# Side-chain choices in a minibinder for an RTX toxin-activating lysine-acyltransferase

The target is the RTX toxin-activating lysine-acyltransferase from Acinetobacter.

Target sequence: MNIGNISLIAPSHYPSEHWSEAEVLGSFMWLWQYVPNLKDAPLSYLMTRVVPFLQHRQFAVFIENNRVVGYVSWAFLNAETEKKYIKNQGLPMPVYEWNSGDRLWIIDWFAPFGHSKMMSKIVVGELFPLACMSSLYHRGKKTGLKVKRFKGNQVALKDFQQWQNLLLTNNKF

Starting minibinder sequence: SYGRLYVEAGLIANQVRRIQKRNPPSPELDEAVDRFNAGLRRFREARRRGAPPSELRPLIDELARLAEDVRRAA

All structures and binding effects described here are inferred by computation, not observed in experiments.

## The helix 2 contact with target D159

The first mutant carries the substitution R48S in helix 2 of the binder. Its predicted complex appears more stable than that of the template, meaning the best design so far, here the starting sequence. Binder R48 forms a salt bridge with target D159, whereas serine makes a hydrogen bond to the same aspartate. Elsewhere, binder G3 and R4 gain hydrogen bonds to the backbone of target D102 and G101, respectively, and binder R44 replaces N14 as a partner of target Q154. Removing a long side chain may let the binder settle better, outweighing the lost charge pair. R48S enters the template.

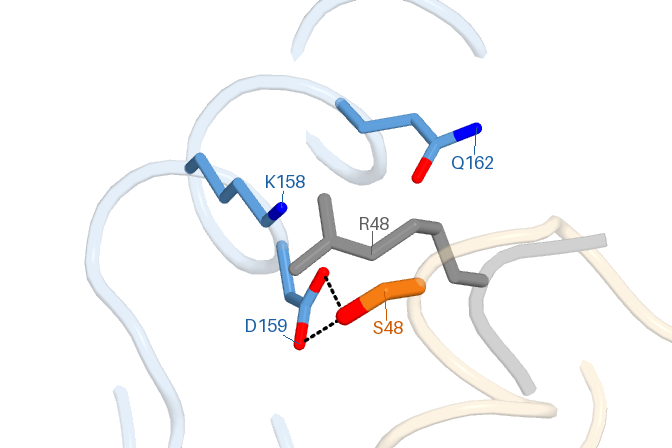
R48S beside target K158, D159 and Q162, with the old side chain in gray, the new one in orange and target residues in blue. Dashes in these pictures mark polar contacts in a single prediction; the text counts only contacts that most of the models share.

## The middle of helix 1

Under G10A, in helix 1, the predicted affinity moves sharply downward. Binder G10 only grazes target P129 and L130, yet with alanine the binder cannot be placed reliably on the target. Alanine usually stabilizes a helix better than glycine, so the likely problem is space: the helix may pass too close to the target to admit even a methyl group. The template keeps G10.

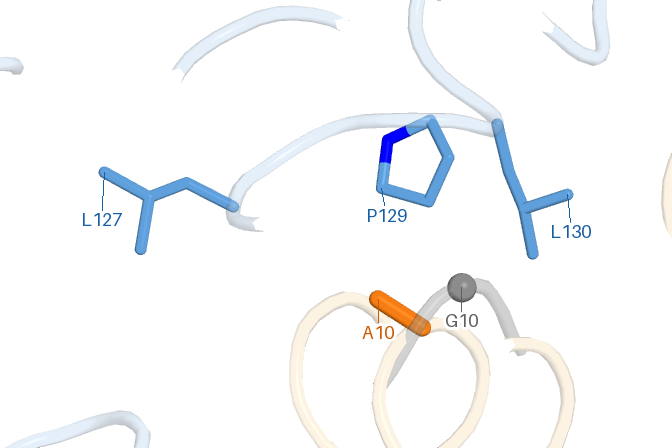
G10A with target L127, P129 and L130.

The next mutant combines L11I and N14S, and its modelled grip on the target tightens. Isoleucine at binder position 11 rests against target H13, as leucine does. Binder N14 hydrogen-bonds to the backbone of target G125 and E126; the shorter serine keeps the E126 bond and finds target Y14 in place of G125. Binder Q15 also gains a hydrogen bond to the backbone of target H13, and binder R18 a salt bridge with target E17, although binder G3, Y6 and R44 give up contacts. A smaller residue at position 14 may let this stretch of helix approach more closely, but neither substitution can be credited alone. Both are carried forward.

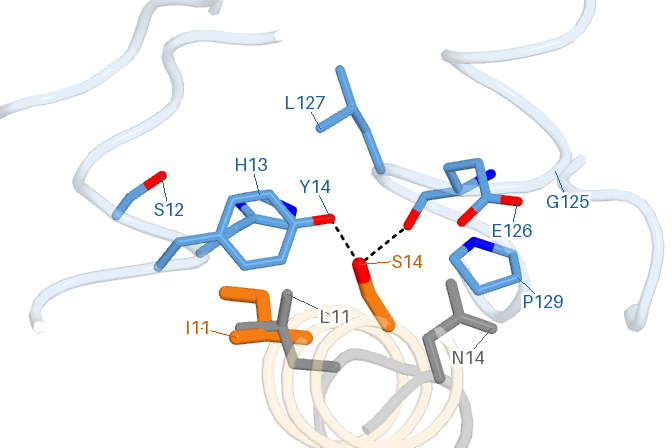
L11I and N14S among target H13, Y14, G125, E126 and P129.

## The start of helix 1 and positions farther along the interface

With R4N and G10Y together, the computed complex appears far less stable than the template's. Binder R4 lies against target F76 and D102 and hydrogen-bonds to target N99 and the backbone of G101, a reach that asparagine probably lacks. Tyrosine, meanwhile, brings an aromatic ring to the spot where glycine skims target P129 and L130. The mutant has no dependable bound structure, so its contacts cannot be read, but the G10A result suggests that crowding at position 10 could suffice. Neither substitution is kept.

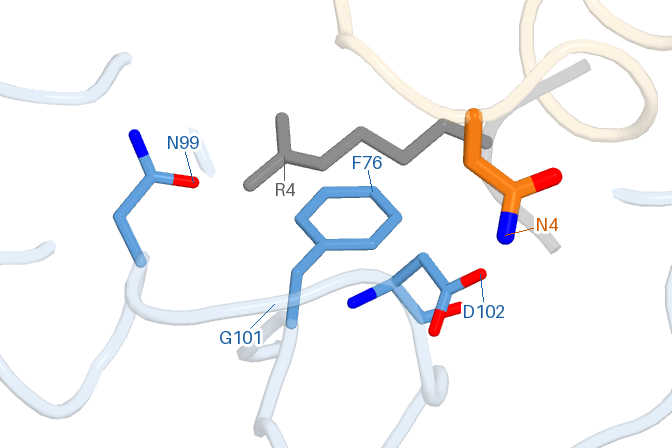
R4N, laid onto the template's pose, with target F76, N99, G101 and D102.

Under Y6K and S48M, one in each helix, the expected affinity falls steeply. In the template, binder Y6 brushes target L130 and A131, and binder S48 hydrogen-bonds to target D159. Lysine would put a charge beside nonpolar residues, while methionine would replace a small hydroxyl-bearing side chain with a long, greasy one beside an acid. Either could be costly, but the binder's placement is too uncertain to show new contacts. The template is unchanged.

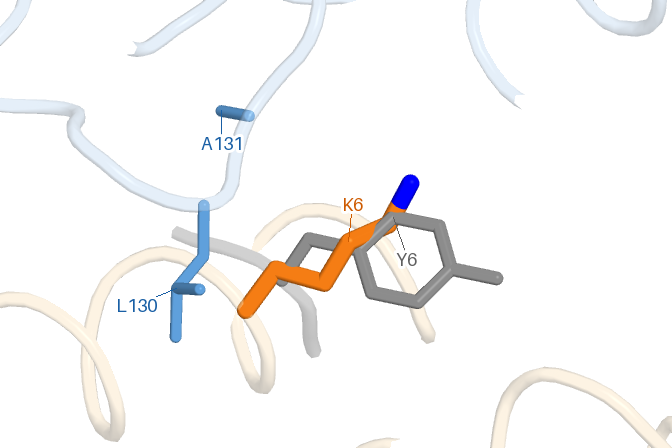
Y6K next to target L130 and A131.

The predicted grip of the mutant with R4A and R17K loosens greatly. Alanine at binder position 4 retains only a faint contact with target D102, losing those with F76, N99 and G101. Lysine at position 17 preserves the arginine's salt bridge with target E126 but not its hydrogen bond to the backbone of target G125. The salt bridge from binder R22 to target E17 also disappears. The losses around position 4 look the more serious, although the pair does not separate the effects. Both arginines stay.

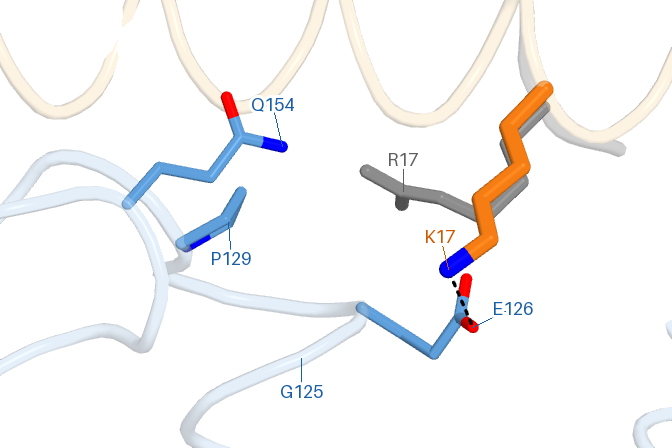
R17K with target G125, E126, P129 and Q154.

## Around target D159, L130 and Q154

Carrying S48N, the modelled complex appears much less stable than the template's. Serine hydrogen-bonds to target D159, whereas asparagine hardly meets it. Nearby, hydrogen bonds from binder R44 and R47 to target Q154 rearrange, and binder Y6 settles against target L130. Polarity alone is evidently not enough here, and the larger amide may fit poorly where serine sits comfortably. S48 is retained.

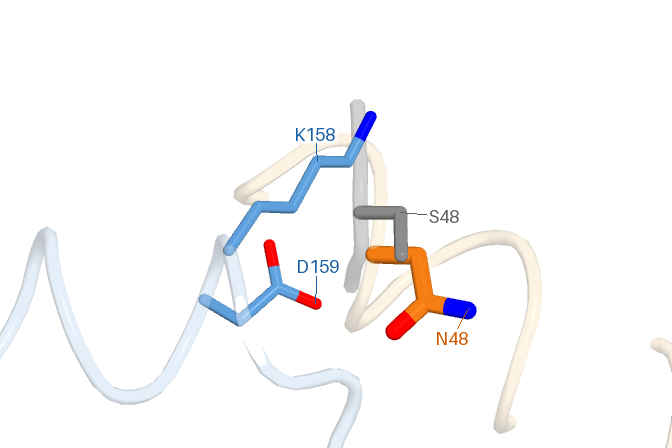
S48N beside target K158 and D159.

Under G10N, the computed affinity drops far below the template's. The light contact of binder G10 with target P129 and L130 again gives way to a complex with no trustworthy arrangement. Small nonpolar, aromatic and polar replacements have now fared alike, the aromatic one as part of a pair. This points to a lack of room for any side chain, and glycine stays.

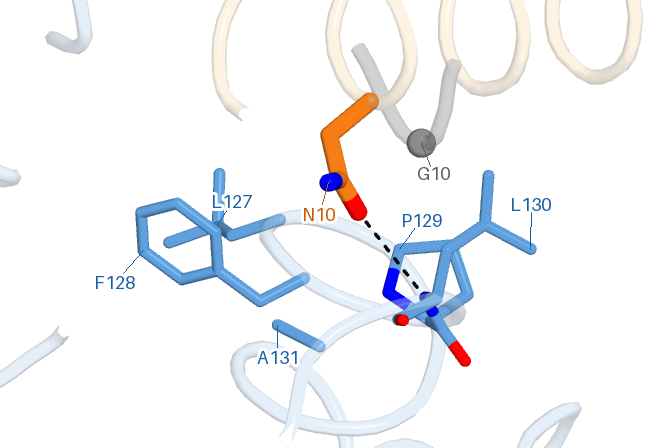
G10N against the target stretch from L127 to A131.

The predicted grip of the L40T mutant neither tightens nor loosens. Binder L40, in helix 2, makes glancing contact with target L130 and Q154, and threonine keeps only that with Q154. Binder R44 shifts its hydrogen bond from the backbone of target Q154 to the side chain. Position 40 seems peripheral enough to accept a smaller, more polar residue. The template keeps leucine.

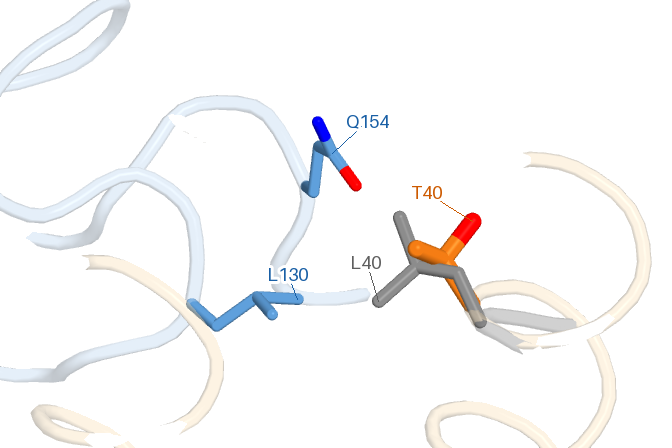
L40T near target L130 and Q154.

## Helix 1 beside target E17, E126 and P129

With R18S, the predicted complex appears less stable than the template's. Binder R18 lies along target M1, Y14 and E17 and forms a salt bridge with E17. Serine still meets M1 and Y14 but has neither the length nor the charge to pair with the glutamate. That loss, with nothing gained in return, probably explains the decline. R18 stays.

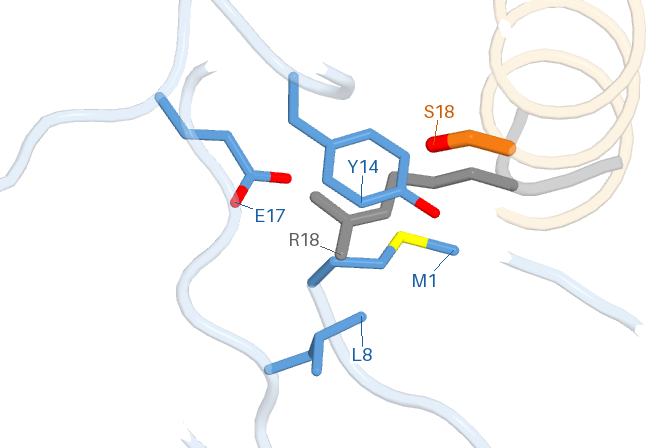
R18S with target M1, L8, Y14 and E17.

Under A13L, the modelled affinity moves upward. Binder A13 has no consistent contact with the target, whereas leucine reaches the ring of target P129. Covering this nonpolar surface seems to be worth more than the salt bridge lost between binder R17 and target E126. One helical turn from G10, there is apparently room to fill. A13L joins the template.

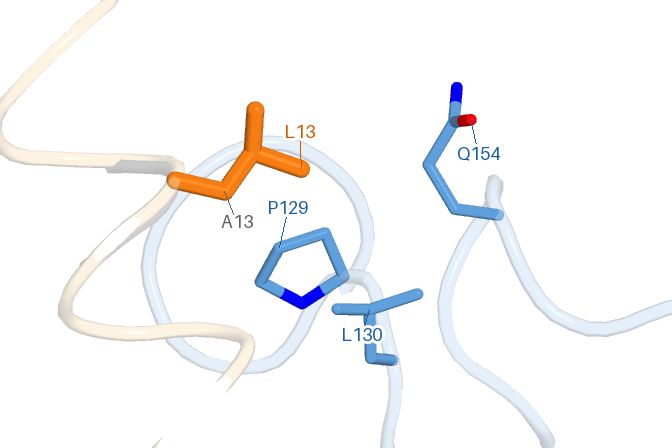
A13L with target P129, L130 and Q154.

When S14V and R18Q are made together, the expected grip stays about the same. Valine cannot make serine's hydrogen bond to the backbone of target E126, but it nestles against target E126 and P129. Glutamine gives up the salt bridges that binder R18 now forms with target E17 and E126, keeping only faint contacts. Binder L13 shifts from target P129 to Q154, binder Q15 loses its hold on target H13 and Y14, and binder G3 regains its backbone bond to target D102. Given the cost of R18S, the new contacts may be compensating for the lost charge pairs. Neither substitution is adopted.

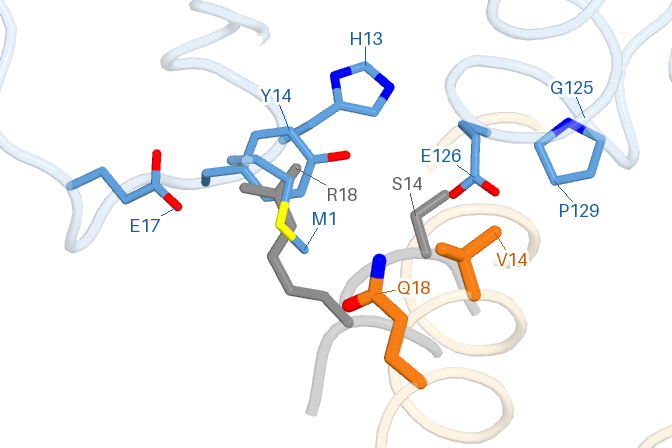
S14V and R18Q among target M1, Y14, E17, E126 and P129.

## The edges of the interface

Carrying S48A, the computed complex appears about as stable as the template's. Alanine loses the hydrogen bond to target D159 and only brushes target K158 and D159. Among other small shifts, neighboring binder R47 gains a salt bridge with D159. The serine hydroxyl thus seems dispensable, at least when R47 can engage the acid. Set beside arginine, asparagine and the paired methionine, this suggests that small size matters most at position 48. The template retains serine.

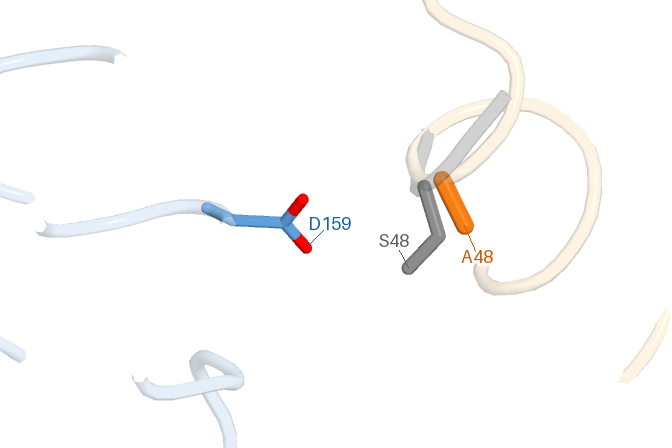
S48A beside target D159.

Under K21L, the predicted affinity does not move appreciably. Binder K21, late in helix 1, just reaches target N2, and leucine makes an equally marginal contact with target M1. Neither side chain engages much surface, which probably explains why trading charge for hydrophobicity matters so little. K21 stays.

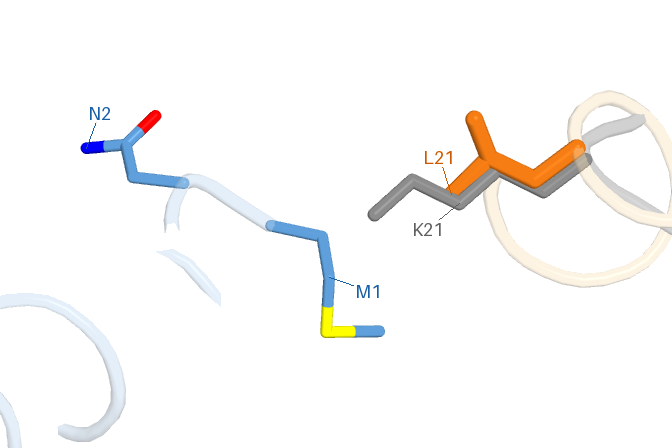
K21L near target M1 and N2.

## Helix 1 and the target's aromatic residues

The modelled grip of the V7F mutant is neither tighter nor looser. Binder V7 sits against target F76 and F128, and phenylalanine extends this contact to target H13 and W74. Farther along, binder R17 loses its hydrogen bond to the backbone of target G125. The gain and loss may cancel, though the contacts do not settle why broader packing brings no benefit. Valine is kept.

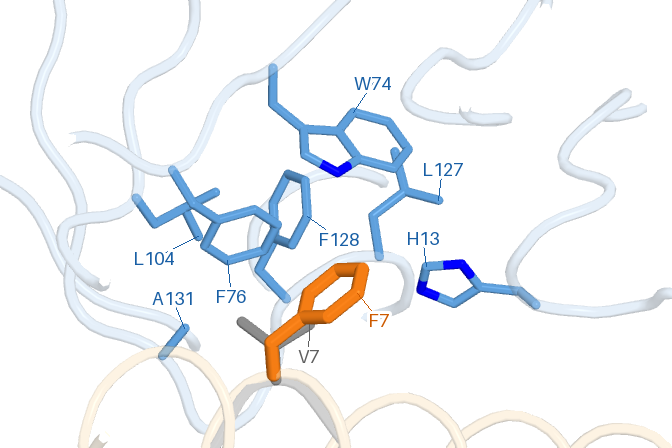
V7F among target H13, W74, F76 and F128.

With S1K and S14Y, the predicted complex appears far less stable than the template's. Binder position 1 stays at the fringe, with serine grazing target D102 and lysine also skimming target W163. The binder's new tyrosine contacts target Y14 and E126 and hydrogen-bonds to the former, but serine's bond to the E126 backbone is gone. Binder Q15 lets go of target H13 and Y14, and binder R17 loses its bond to target G125, even as binder G3 and R4 gain backbone bonds with target D102. The bulky ring plausibly pries the middle of helix 1 away, although a role for S1K cannot be excluded. Neither is kept.

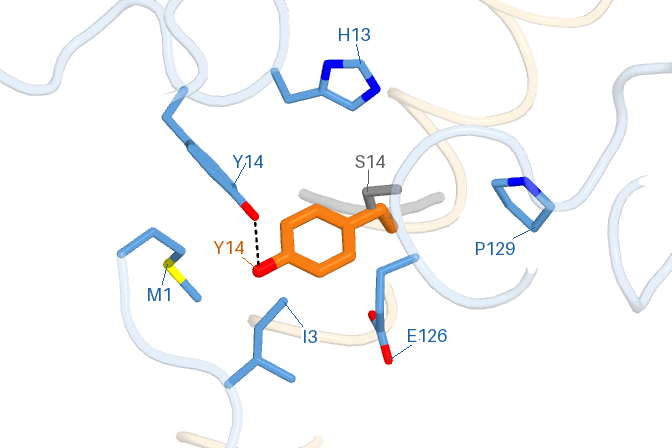
S14Y with target H13, Y14, E126 and P129.

## The interface as a whole

The best design carries L11I, A13L, N14S and R48S, and it is predicted to bind far better than the starting design, with a confidently modelled interface.

Final sequence: SYGRLYVEAGIILSQVRRIQKRNPPSPELDEAVDRFNAGLRRFREARSRGAPPSELRPLIDELARLAEDVRRAA

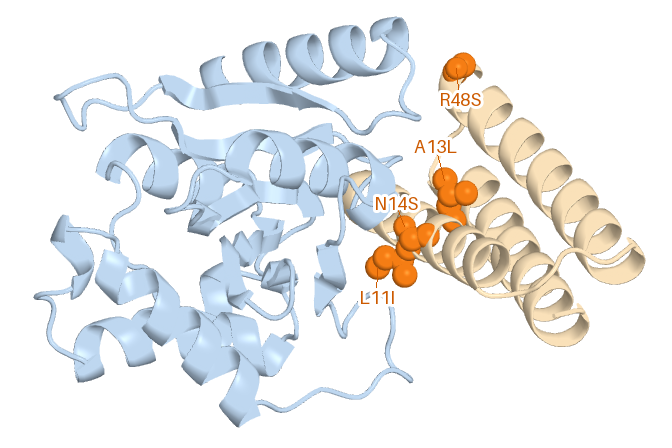
The final complex, with the target in pale blue, the binder in pale orange and side chains that differ from the start as orange spheres.

The predictions favor a binder whose first helix carries most of the interface. They favor arginine at position 4, reaching target F76, N99, G101 and D102, and glycine at position 10, where the helix passes target P129 and L130. Nonpolar side chains suit position 7 against target F76 and F128, position 11 against target H13, and position 13, where leucine covers target P129. A compact residue such as serine suits position 14, while binder Q15 and R17 bond to the target backbone and binder R18 and R22 supply positive charge beside target E17.

On helix 2, binder R44 and R47 hold the region around target L130, Q154 and V155, and the predictions favor serine or alanine at position 48. Positions 21 and 40 tolerate the replacements tried. The changes to avoid are a side chain at position 10, a larger residue at 48 and shortening R18 to serine. Paired substitutions also caution, less firmly, against shortening R4, placing a charge at position 6 or putting an aromatic ring at 14.